Biochemist: The target is a Sigma-70 family RNA polymerase sigma factor from Sutterella, or possibly one domain of it.

Its sequence is: MKRVWEDVKKKAADEPLIRIVDDEDEVRESLGFMLECEGFRTASYASGAEFLRDFDSGRPGVVLLDVRMPELSGPELQQRLNAMHSKVPVVFITSYSDIQAAIDTLKAGAADFLLKPVDPEKLITLVRILTERSTLAAEGAEVPSSLASAVASLTDRPRRVLELMMQGLDNAAIAEHLGLSVRTVEVHRAAVYKALGVHSVRQFQKLMPDLGKILGEAGPTS

The starting design, a 63-residue minibinder, is: LNRPLNKEQRKRLSLFKTFLTVIGVPESEAEEYLDGLDGYIDDPGDLRDYMREVYPDHQRRRR

Computed backbone of the complex, before any changes:
Amino acid sequence: MKRVWEDVKKKAADEPLIRIVDDEDEVRESLGFMLECEGFRTASYASGAEFLRDFDSGRPGVVLLDVRMPELSGPELQQRLNAMHSKVPVVFITSYSDIQAAIDTLKAGAADFLLKPVDPEKLITLVRILTERSTLAAEGAEVPSSLASAVASLTDRPRRVLELMMQGLDNAAIAEHLGLSVRTVEVHRAAVYKALGVHSVRQFQKLMPDLGKILGEAGPTS
Amino acid sequence: LNRPLNKEQRKRLSLFKTFLTVIGVPESEAEEYLDGLDGYIDDPGDLRDYMREVYPDHQRRRR
């Protein structure tokens, strides 16, 4: 189980990922190479099943998806992504014979489709736009689930101390507010740090924006 | 590429031709890049190094 701090560092350091799902090896490898030359990080999958085993919906980017694949079609894969509530944009790459299926995926929530042979400039432009949108959505919408679980694990006293820490109170002010000794506040502060997996004020400060979202969503209680 | 190719070299040639198509190299320009391939076709790492030279060269020509 990852520590909460490691999850936040990974989130902040993660590059957007362009996932390429296509059963044609040469096309998949060529698209990946071209996109890497344009500065994108890529991952390639020969099948929808392989993709699903590796997919992290929390990592922003784009899914480039062939409509026709054996065993798990592009539309079926789109349906699986919708059930996961994935916000990662999907772009279908399709032949003319599969256009109707591609149109149906737009109605089901795909971001766009492109016909083979793909115009490289059009593909790169679309990927750049959708990657930026995906990154912004991830920054504005997601709090790591491990952080929410860590906050939920706090008992009442450490949780109240955390709330006052978020307001900027020092140990003496927290102690006065709660009717506790400063030493007791130090114990609860250490418990908060332990639960969050942080070892310094600086690491705690980096969590504050996400902590504010978690605590604000729960609302003030009693 | 006026020489016999083994199975792996033929696969690498096919990949390189697909790559030229994917990045938008017109057929009139493709022969020049294919002429240069002979020195790189024996090893997958060498092929990737050549592709890394070809892509920026093609992008420069389009401008």

What does the site look like?

Structural biologist: It is mostly helical. The target's Val27, Leu31, Phe33, Met34 and Cys37 form a nonpolar patch, with Ser30 among them, Glu26 and Glu29 toward one end, and Glu38 at the other. All the structures and binding effects here are computed estimates that only experiments could confirm.

Biochemist: How does the starting binder sit there?

Structural biologist: From binder helix 1, Ser14 and Thr18 hydrogen-bond to target Glu26, and Thr18 also rests against Val27. Binder Leu15 lies along Glu26 and Glu29, Phe19 meets Ser30 and Phe33, Val22 covers Ser30, Leu31 and Met34, and Ile23 touches Met34.

From binder helix 3, Arg48, Met51 and Arg52 gather around target Phe33, with Arg48 also forming a salt bridge to Glu29. Binder Tyr55 lies across Met34, Cys37 and Glu38 and hydrogen-bonds to that glutamate. Each new design is made from the best so far, the template, and compared with it.

Biochemist: Predict what Leu47 to Phe with Met51 to Leu does to target engagement.

Structural biologist: Probably weaker engagement. Both positions are in binder helix 3, where Leu47 has no lasting target contact and Met51 leans on target Phe33. The variant cannot be placed reliably, so its contacts are unknown, and the pair alone cannot tell us which mutation is responsible.

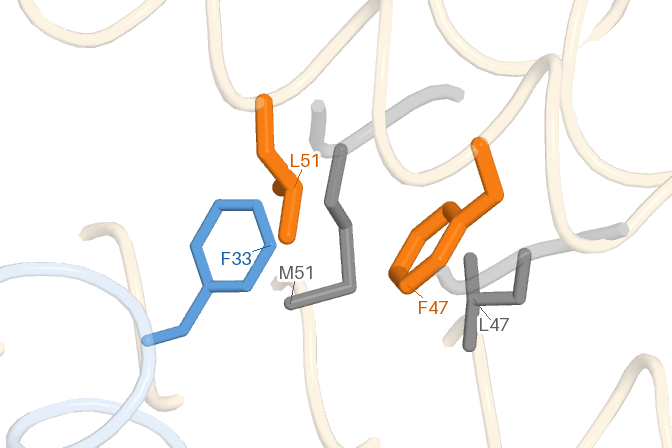
Binder Met51 to Leu and Leu47 to Phe beside target Phe33, with old side chains gray, new ones orange and target residues blue. The close-ups each come from a single predicted structure, whose polar contacts are dashed; the discussion ignores those that don't recur across predictions.

Biochemist: Categorise Tyr50 to Phe: affinity-enhancing, affinity-reducing or affinity-neutral.

Structural biologist: Affinity-reducing, by prediction. Tyr50 in binder helix 3 makes no consistent target contact, and the variant's binding position is uncertain, so contacts don't explain this. Only a hydroxyl is removed, which might matter within the binder itself.

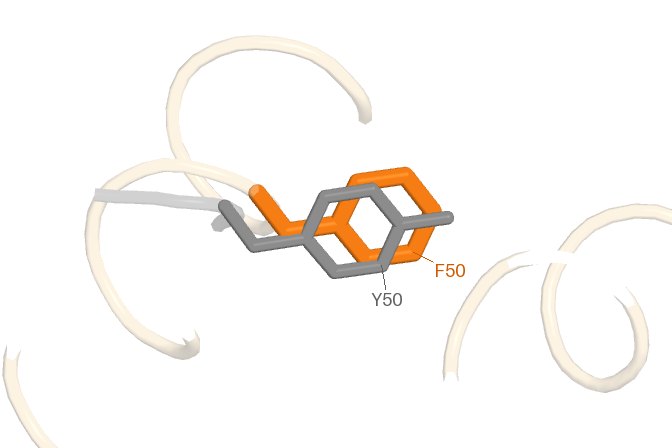
Binder Tyr50 to Phe, with no target residue near enough to draw.

Biochemist: Does Phe19 to Leu weaken or strengthen the association?

Structural biologist: It is predicted to weaken it. Phe19 in binder helix 1 sits against target Ser30 and Phe33, with a backbone hydrogen bond to Ser30. The leucine variant has no dependable modelled arrangement. Leucine is still hydrophobic but smaller and branched, so it may not fill the space as a flat ring does.

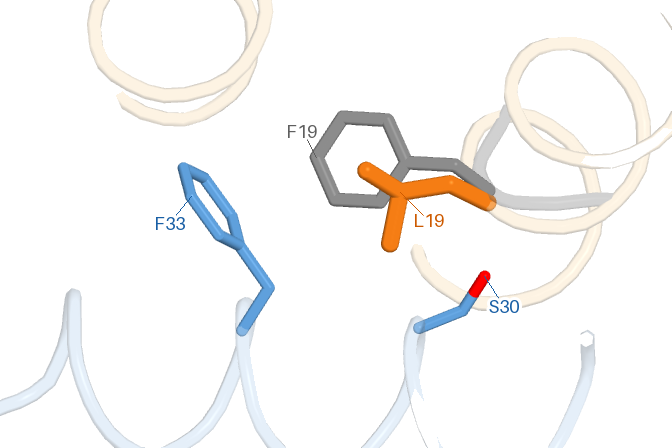
Binder Phe19 to Leu, overlaid on the template's pose, with target Ser30 and Phe33.

Biochemist: Suppose Pro56 to Ile is introduced. What happens to binding?

Structural biologist: It is predicted to improve greatly, and this design becomes the template. Neither residue at this helix 3 position holds a target contact, and elsewhere binder Val22 loses touch with target Met34, which hardly explains a gain. Proline lacks the backbone NH used in helical hydrogen bonding, so replacing it plausibly steadies the helix next to binder Tyr55.

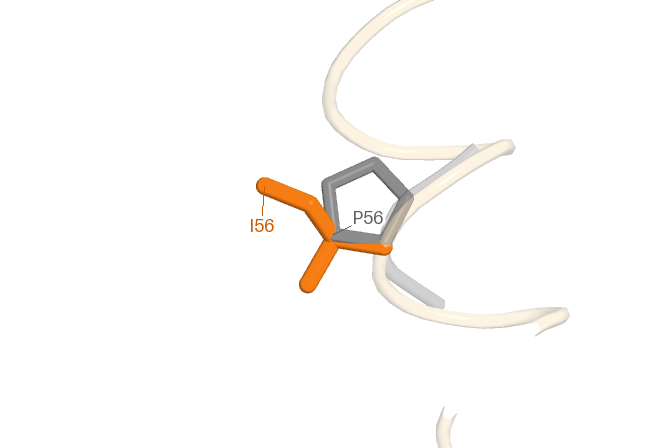
Binder Pro56 to Ile, with no target residue within drawing range.

Biochemist: Claim: Asp35 to Glu with Arg60 to Glu makes a better binder than the template. Agree or disagree?

Structural biologist: Disagree; predicted binding is far worse. Binder positions 35 in helix 2 and 60 in helix 3 have no persistent target contact before or after. The first mutation lengthens an acid, while the second reverses a positive charge. A more negative binder may suit this glutamate-rich site poorly, but the two effects aren't separated.

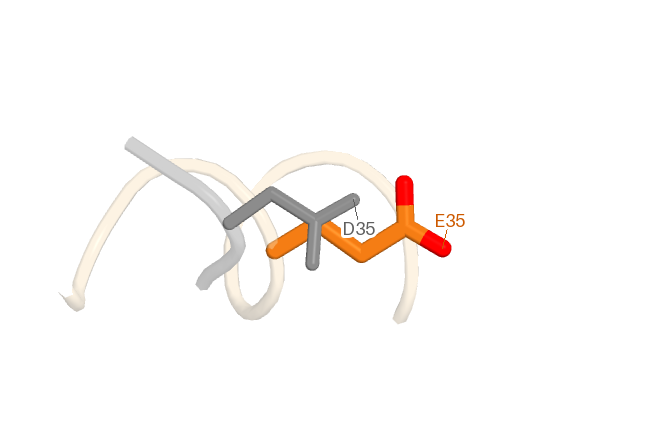
Binder Asp35 to Glu, with no target residue close enough to show.

Biochemist: What do you expect for engagement from Thr18 to Phe with Tyr55 to Phe?

Structural biologist: Probably much weaker engagement. In the template, binder Thr18 hydrogen-bonds to target Glu26, and binder Tyr55 to target Glu38. Phenylalanine has no hydroxyl to offer either acid, and at position 18 it adds considerable bulk. Lost hydrogen bonds or crowding could be responsible, but the variant has no trustworthy pose and neither mutation is isolated.

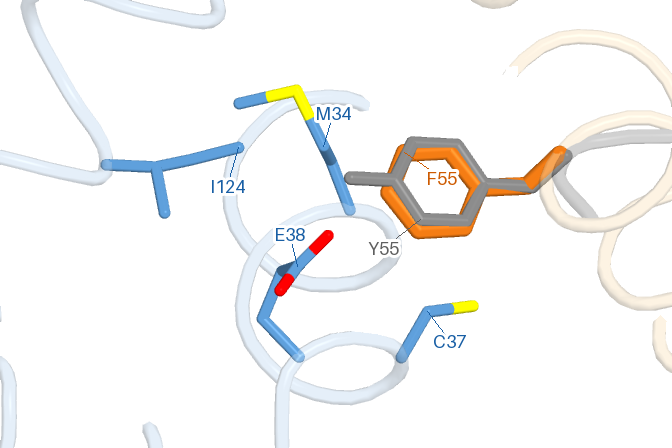
Binder Tyr55 to Phe, overlaid on the template's pose, with target Met34, Cys37, Glu38 and Ile124.

Biochemist: Is Gly36 to Arg with Arg48 to Lys affinity-enhancing, affinity-reducing or affinity-neutral?

Structural biologist: Affinity-enhancing in the predictions, so both mutations join the template. Position 36 in binder helix 2 stays off the interface either way. Binder Arg48 by now pairs with target Glu36 instead of Glu29, and touches Phe33; lysine keeps the Phe33 contact but drops the salt bridge. The contacts don't account for the gain. Replacing a flexible glycine may firm up helix 2, though the credit belongs to the pair.

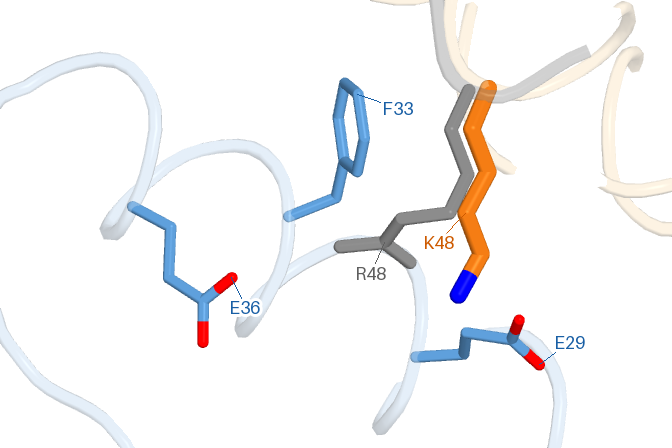
Binder Arg48 to Lys, with target Glu29, Phe33 and Glu36.

Biochemist: Does Gln59 to Arg weaken or strengthen the association?

Structural biologist: It strengthens the modelled association and is carried forward. Gln59 in binder helix 3 has no regular partner on the target, whereas arginine forms a salt bridge with target Glu38. Its length and positive charge probably let it engage an acid that binder Tyr55 already hydrogen-bonds.

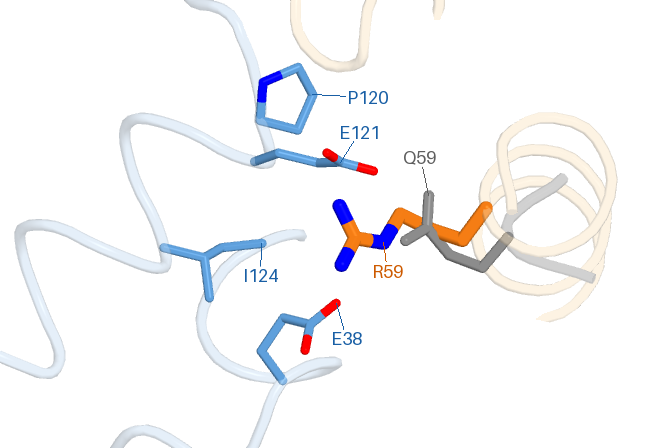
Binder Gln59 to Arg, with target Glu38, Pro120, Glu121 and Ile124.

Biochemist: Suppose the binder takes Glu8 to Gln. What happens?

Structural biologist: Probably little change in binding, and the template stays. Neither side chain at this helix 1 position steadily engages the target. Removing a negative charge away from the interface seems insufficient to help, even against an acidic site.

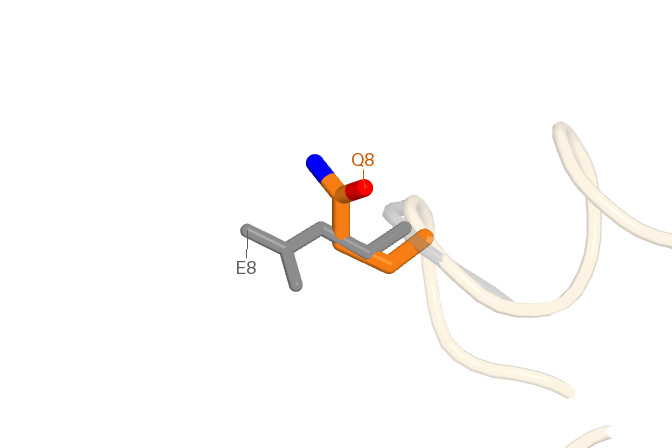
Binder Glu8 to Gln, with no target residue near enough to appear.

Biochemist: Claim: Lys48 to Arg improves on the template. Agree or disagree?

Structural biologist: Disagree; predicted binding is about equal, so lysine stays. Both binder side chains rest on target Phe33, and arginine restores the salt bridge to target Glu36. An exposed ion pair may gain little over contact with water. This reversal also suggests that Gly36 to Arg supplies the earlier pair's benefit.

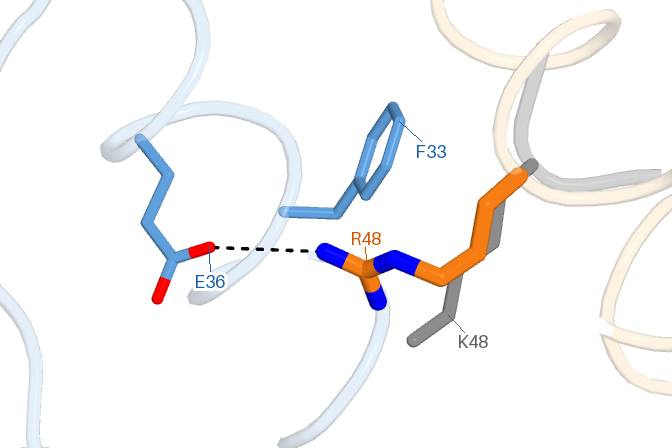
Binder Lys48 to Arg, with target Phe33 and Glu36.

Biochemist: Predict the consequence of Leu15 to Phe with Lys48 to Asn.

Structural biologist: Probably weaker engagement. At binder position 15, phenylalanine keeps leucine's contacts with target Glu26 and Glu29, reaches Ser30 and adds a backbone hydrogen bond to Glu26. Binder Asn48 still touches target Phe33, and binder Val22 gains target Val27. Extra contacts need not mean a better fit: the ring may be awkward, or the shorter, neutral asparagine may replace lysine poorly.

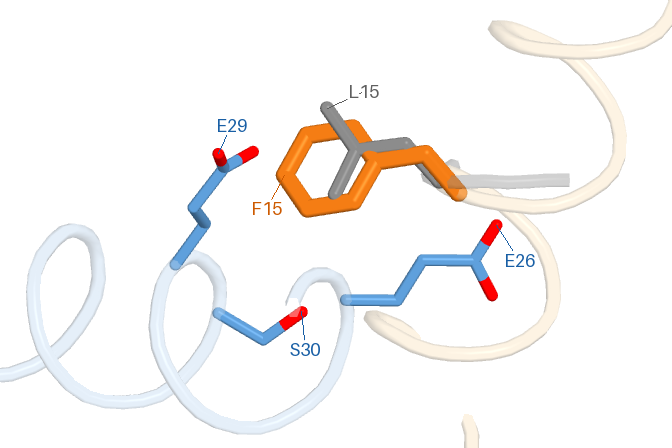
Binder Leu15 to Phe, with target Glu26, Glu29 and Ser30.

Biochemist: How would you categorise Phe19 to Ala for affinity?

Structural biologist: Strongly affinity-reducing, as computed. The binder's ring against target Ser30 and Phe33 shrinks to a methyl group, and no convincing bound arrangement emerges. Taken with the leucine result, this suggests that position 19 needs a large, probably aromatic side chain.

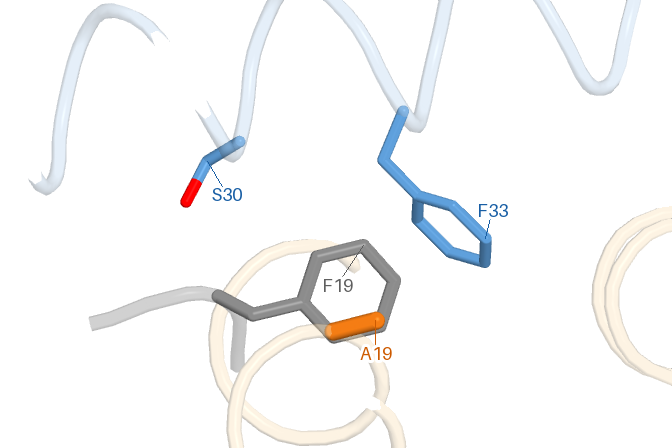
Binder Phe19 to Ala, with target Ser30 and Phe33.

Biochemist: Does Arg52 to Val weaken or strengthen the association?

Structural biologist: Neither, by prediction, so arginine remains. Arg52 in binder helix 3 touches target Phe33 and Cys37, while valine reaches only Phe33. Meanwhile binder Leu15 gains a backbone hydrogen bond to target Glu26, and binder Val22 picks up target Val27. These shifts may offset one another, or the Cys37 contact may matter little.

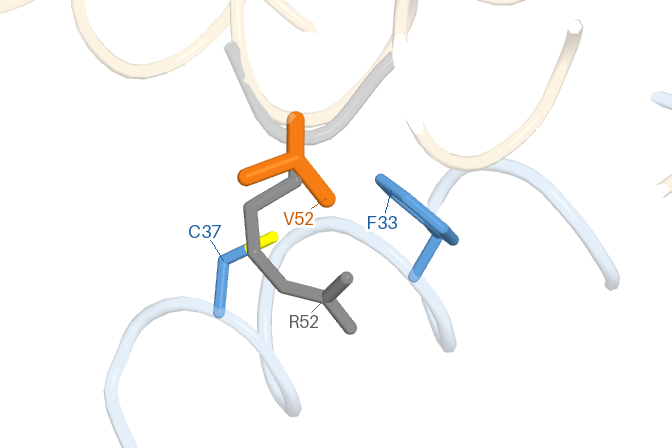
Binder Arg52 to Val, with target Phe33 and Cys37.

Biochemist: Suppose Ile23 to Arg goes in. How does binding respond?

Structural biologist: It probably weakens sharply. Ile23 in binder helix 1 makes a nonpolar contact with target Met34, and where the variant would sit is unclear. A long, charged side chain likely fits badly here, since burying a charge costs it favorable interactions with water.

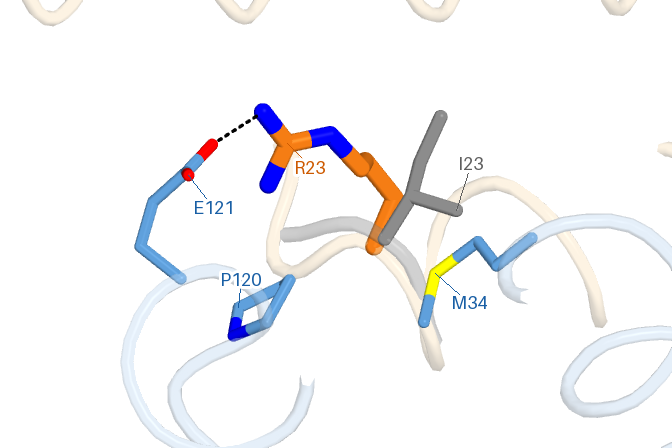
Binder Ile23 to Arg, with target Met34, Pro120 and Glu121.

Biochemist: Claim: Lys11 to Arg with Phe19 to Tyr binds better than the template. Agree or disagree?

Structural biologist: Disagree; it is expected to be about equal, and neither mutation is kept. At binder position 11, both residues only graze target Glu26. Binder Tyr19 preserves the contacts with target Ser30 and Phe33, including the backbone hydrogen bond. That fits a preference for an aromatic ring, with the added hydroxyl apparently tolerated.

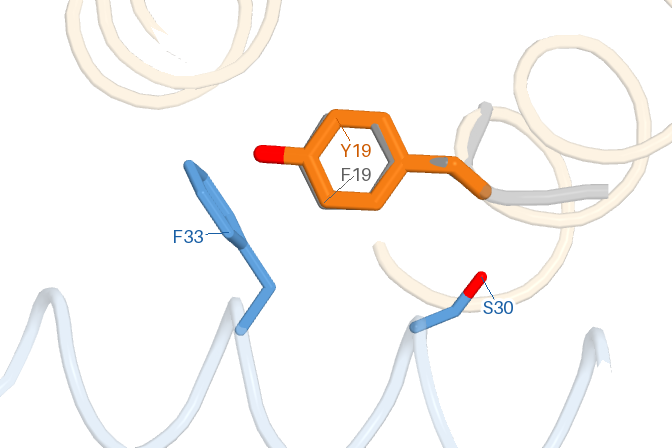
Binder Phe19 to Tyr, with target Ser30 and Phe33.

Biochemist: Predict the effect on engagement of Met51 to Leu by itself.

Structural biologist: Probably weaker engagement, so methionine stays. Both residues at this binder position touch target Phe33, leaving no lost contact to blame. Flexible, unbranched methionine may follow the ring's surface more closely. This mutation could therefore contribute to the earlier decline alongside Leu47 to Phe.

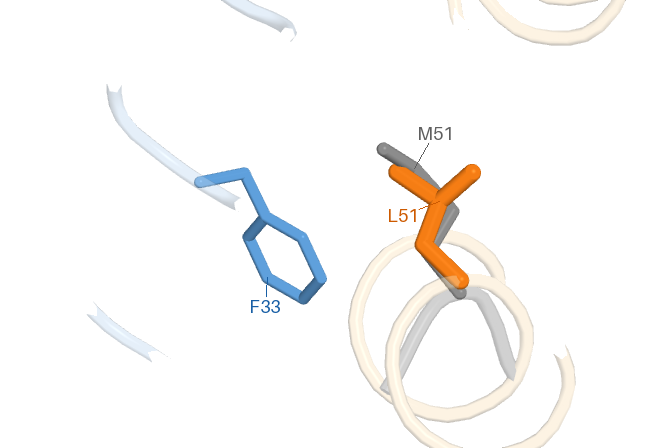
Binder Met51 to Leu, with target Phe33.

Biochemist: Which design is best overall?

Structural biologist: The one carrying Gly36 to Arg, Arg48 to Lys, Pro56 to Ile and Gln59 to Arg. Its predicted binding is far better than the starting design's, and its interface is modelled with confidence.

Its sequence is: LNRPLNKEQRKRLSLFKTFLTVIGVPESEAEEYLDRLDGYIDDPGDLKDYMREVYIDHRRRRR

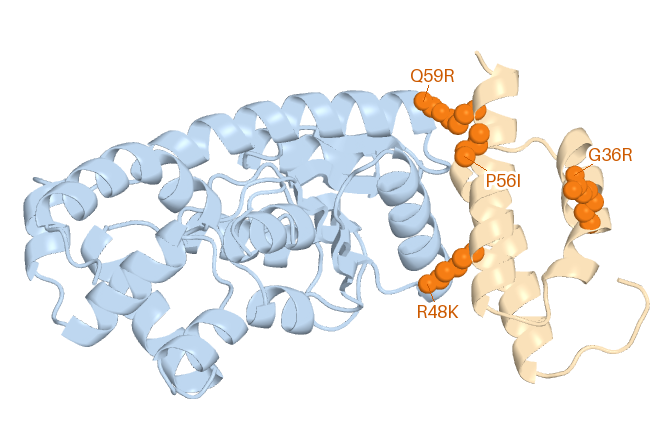
The whole final complex, with the target pale blue, the binder pale orange and side chains that differ from the start as orange spheres.

Biochemist: So what does this target want from a binder?

Structural biologist: The predictions favor a nonpolar centre: an aromatic ring at binder position 19 against target Ser30 and Phe33, methionine at 51 against Phe33, and a hydrophobic residue such as isoleucine at 23 against Met34. Around it, they favor partners for the target's acids, with binder Arg59 reaching Glu38 and, on paired evidence only, Thr18 and Tyr55 offering hydroxyls to Glu26 and Glu38. Away from the interface, they favor isoleucine over proline at 56 and probably arginine over glycine at 36, perhaps for steadier helices.

Binder position 48 accepts lysine or arginine, and 52 tolerates valine. The predictions argue against shrinking residue 19, putting arginine at 23 or leucine at 51, removing the hydroxyl of Tyr50 and, more tentatively, making the binder more negative.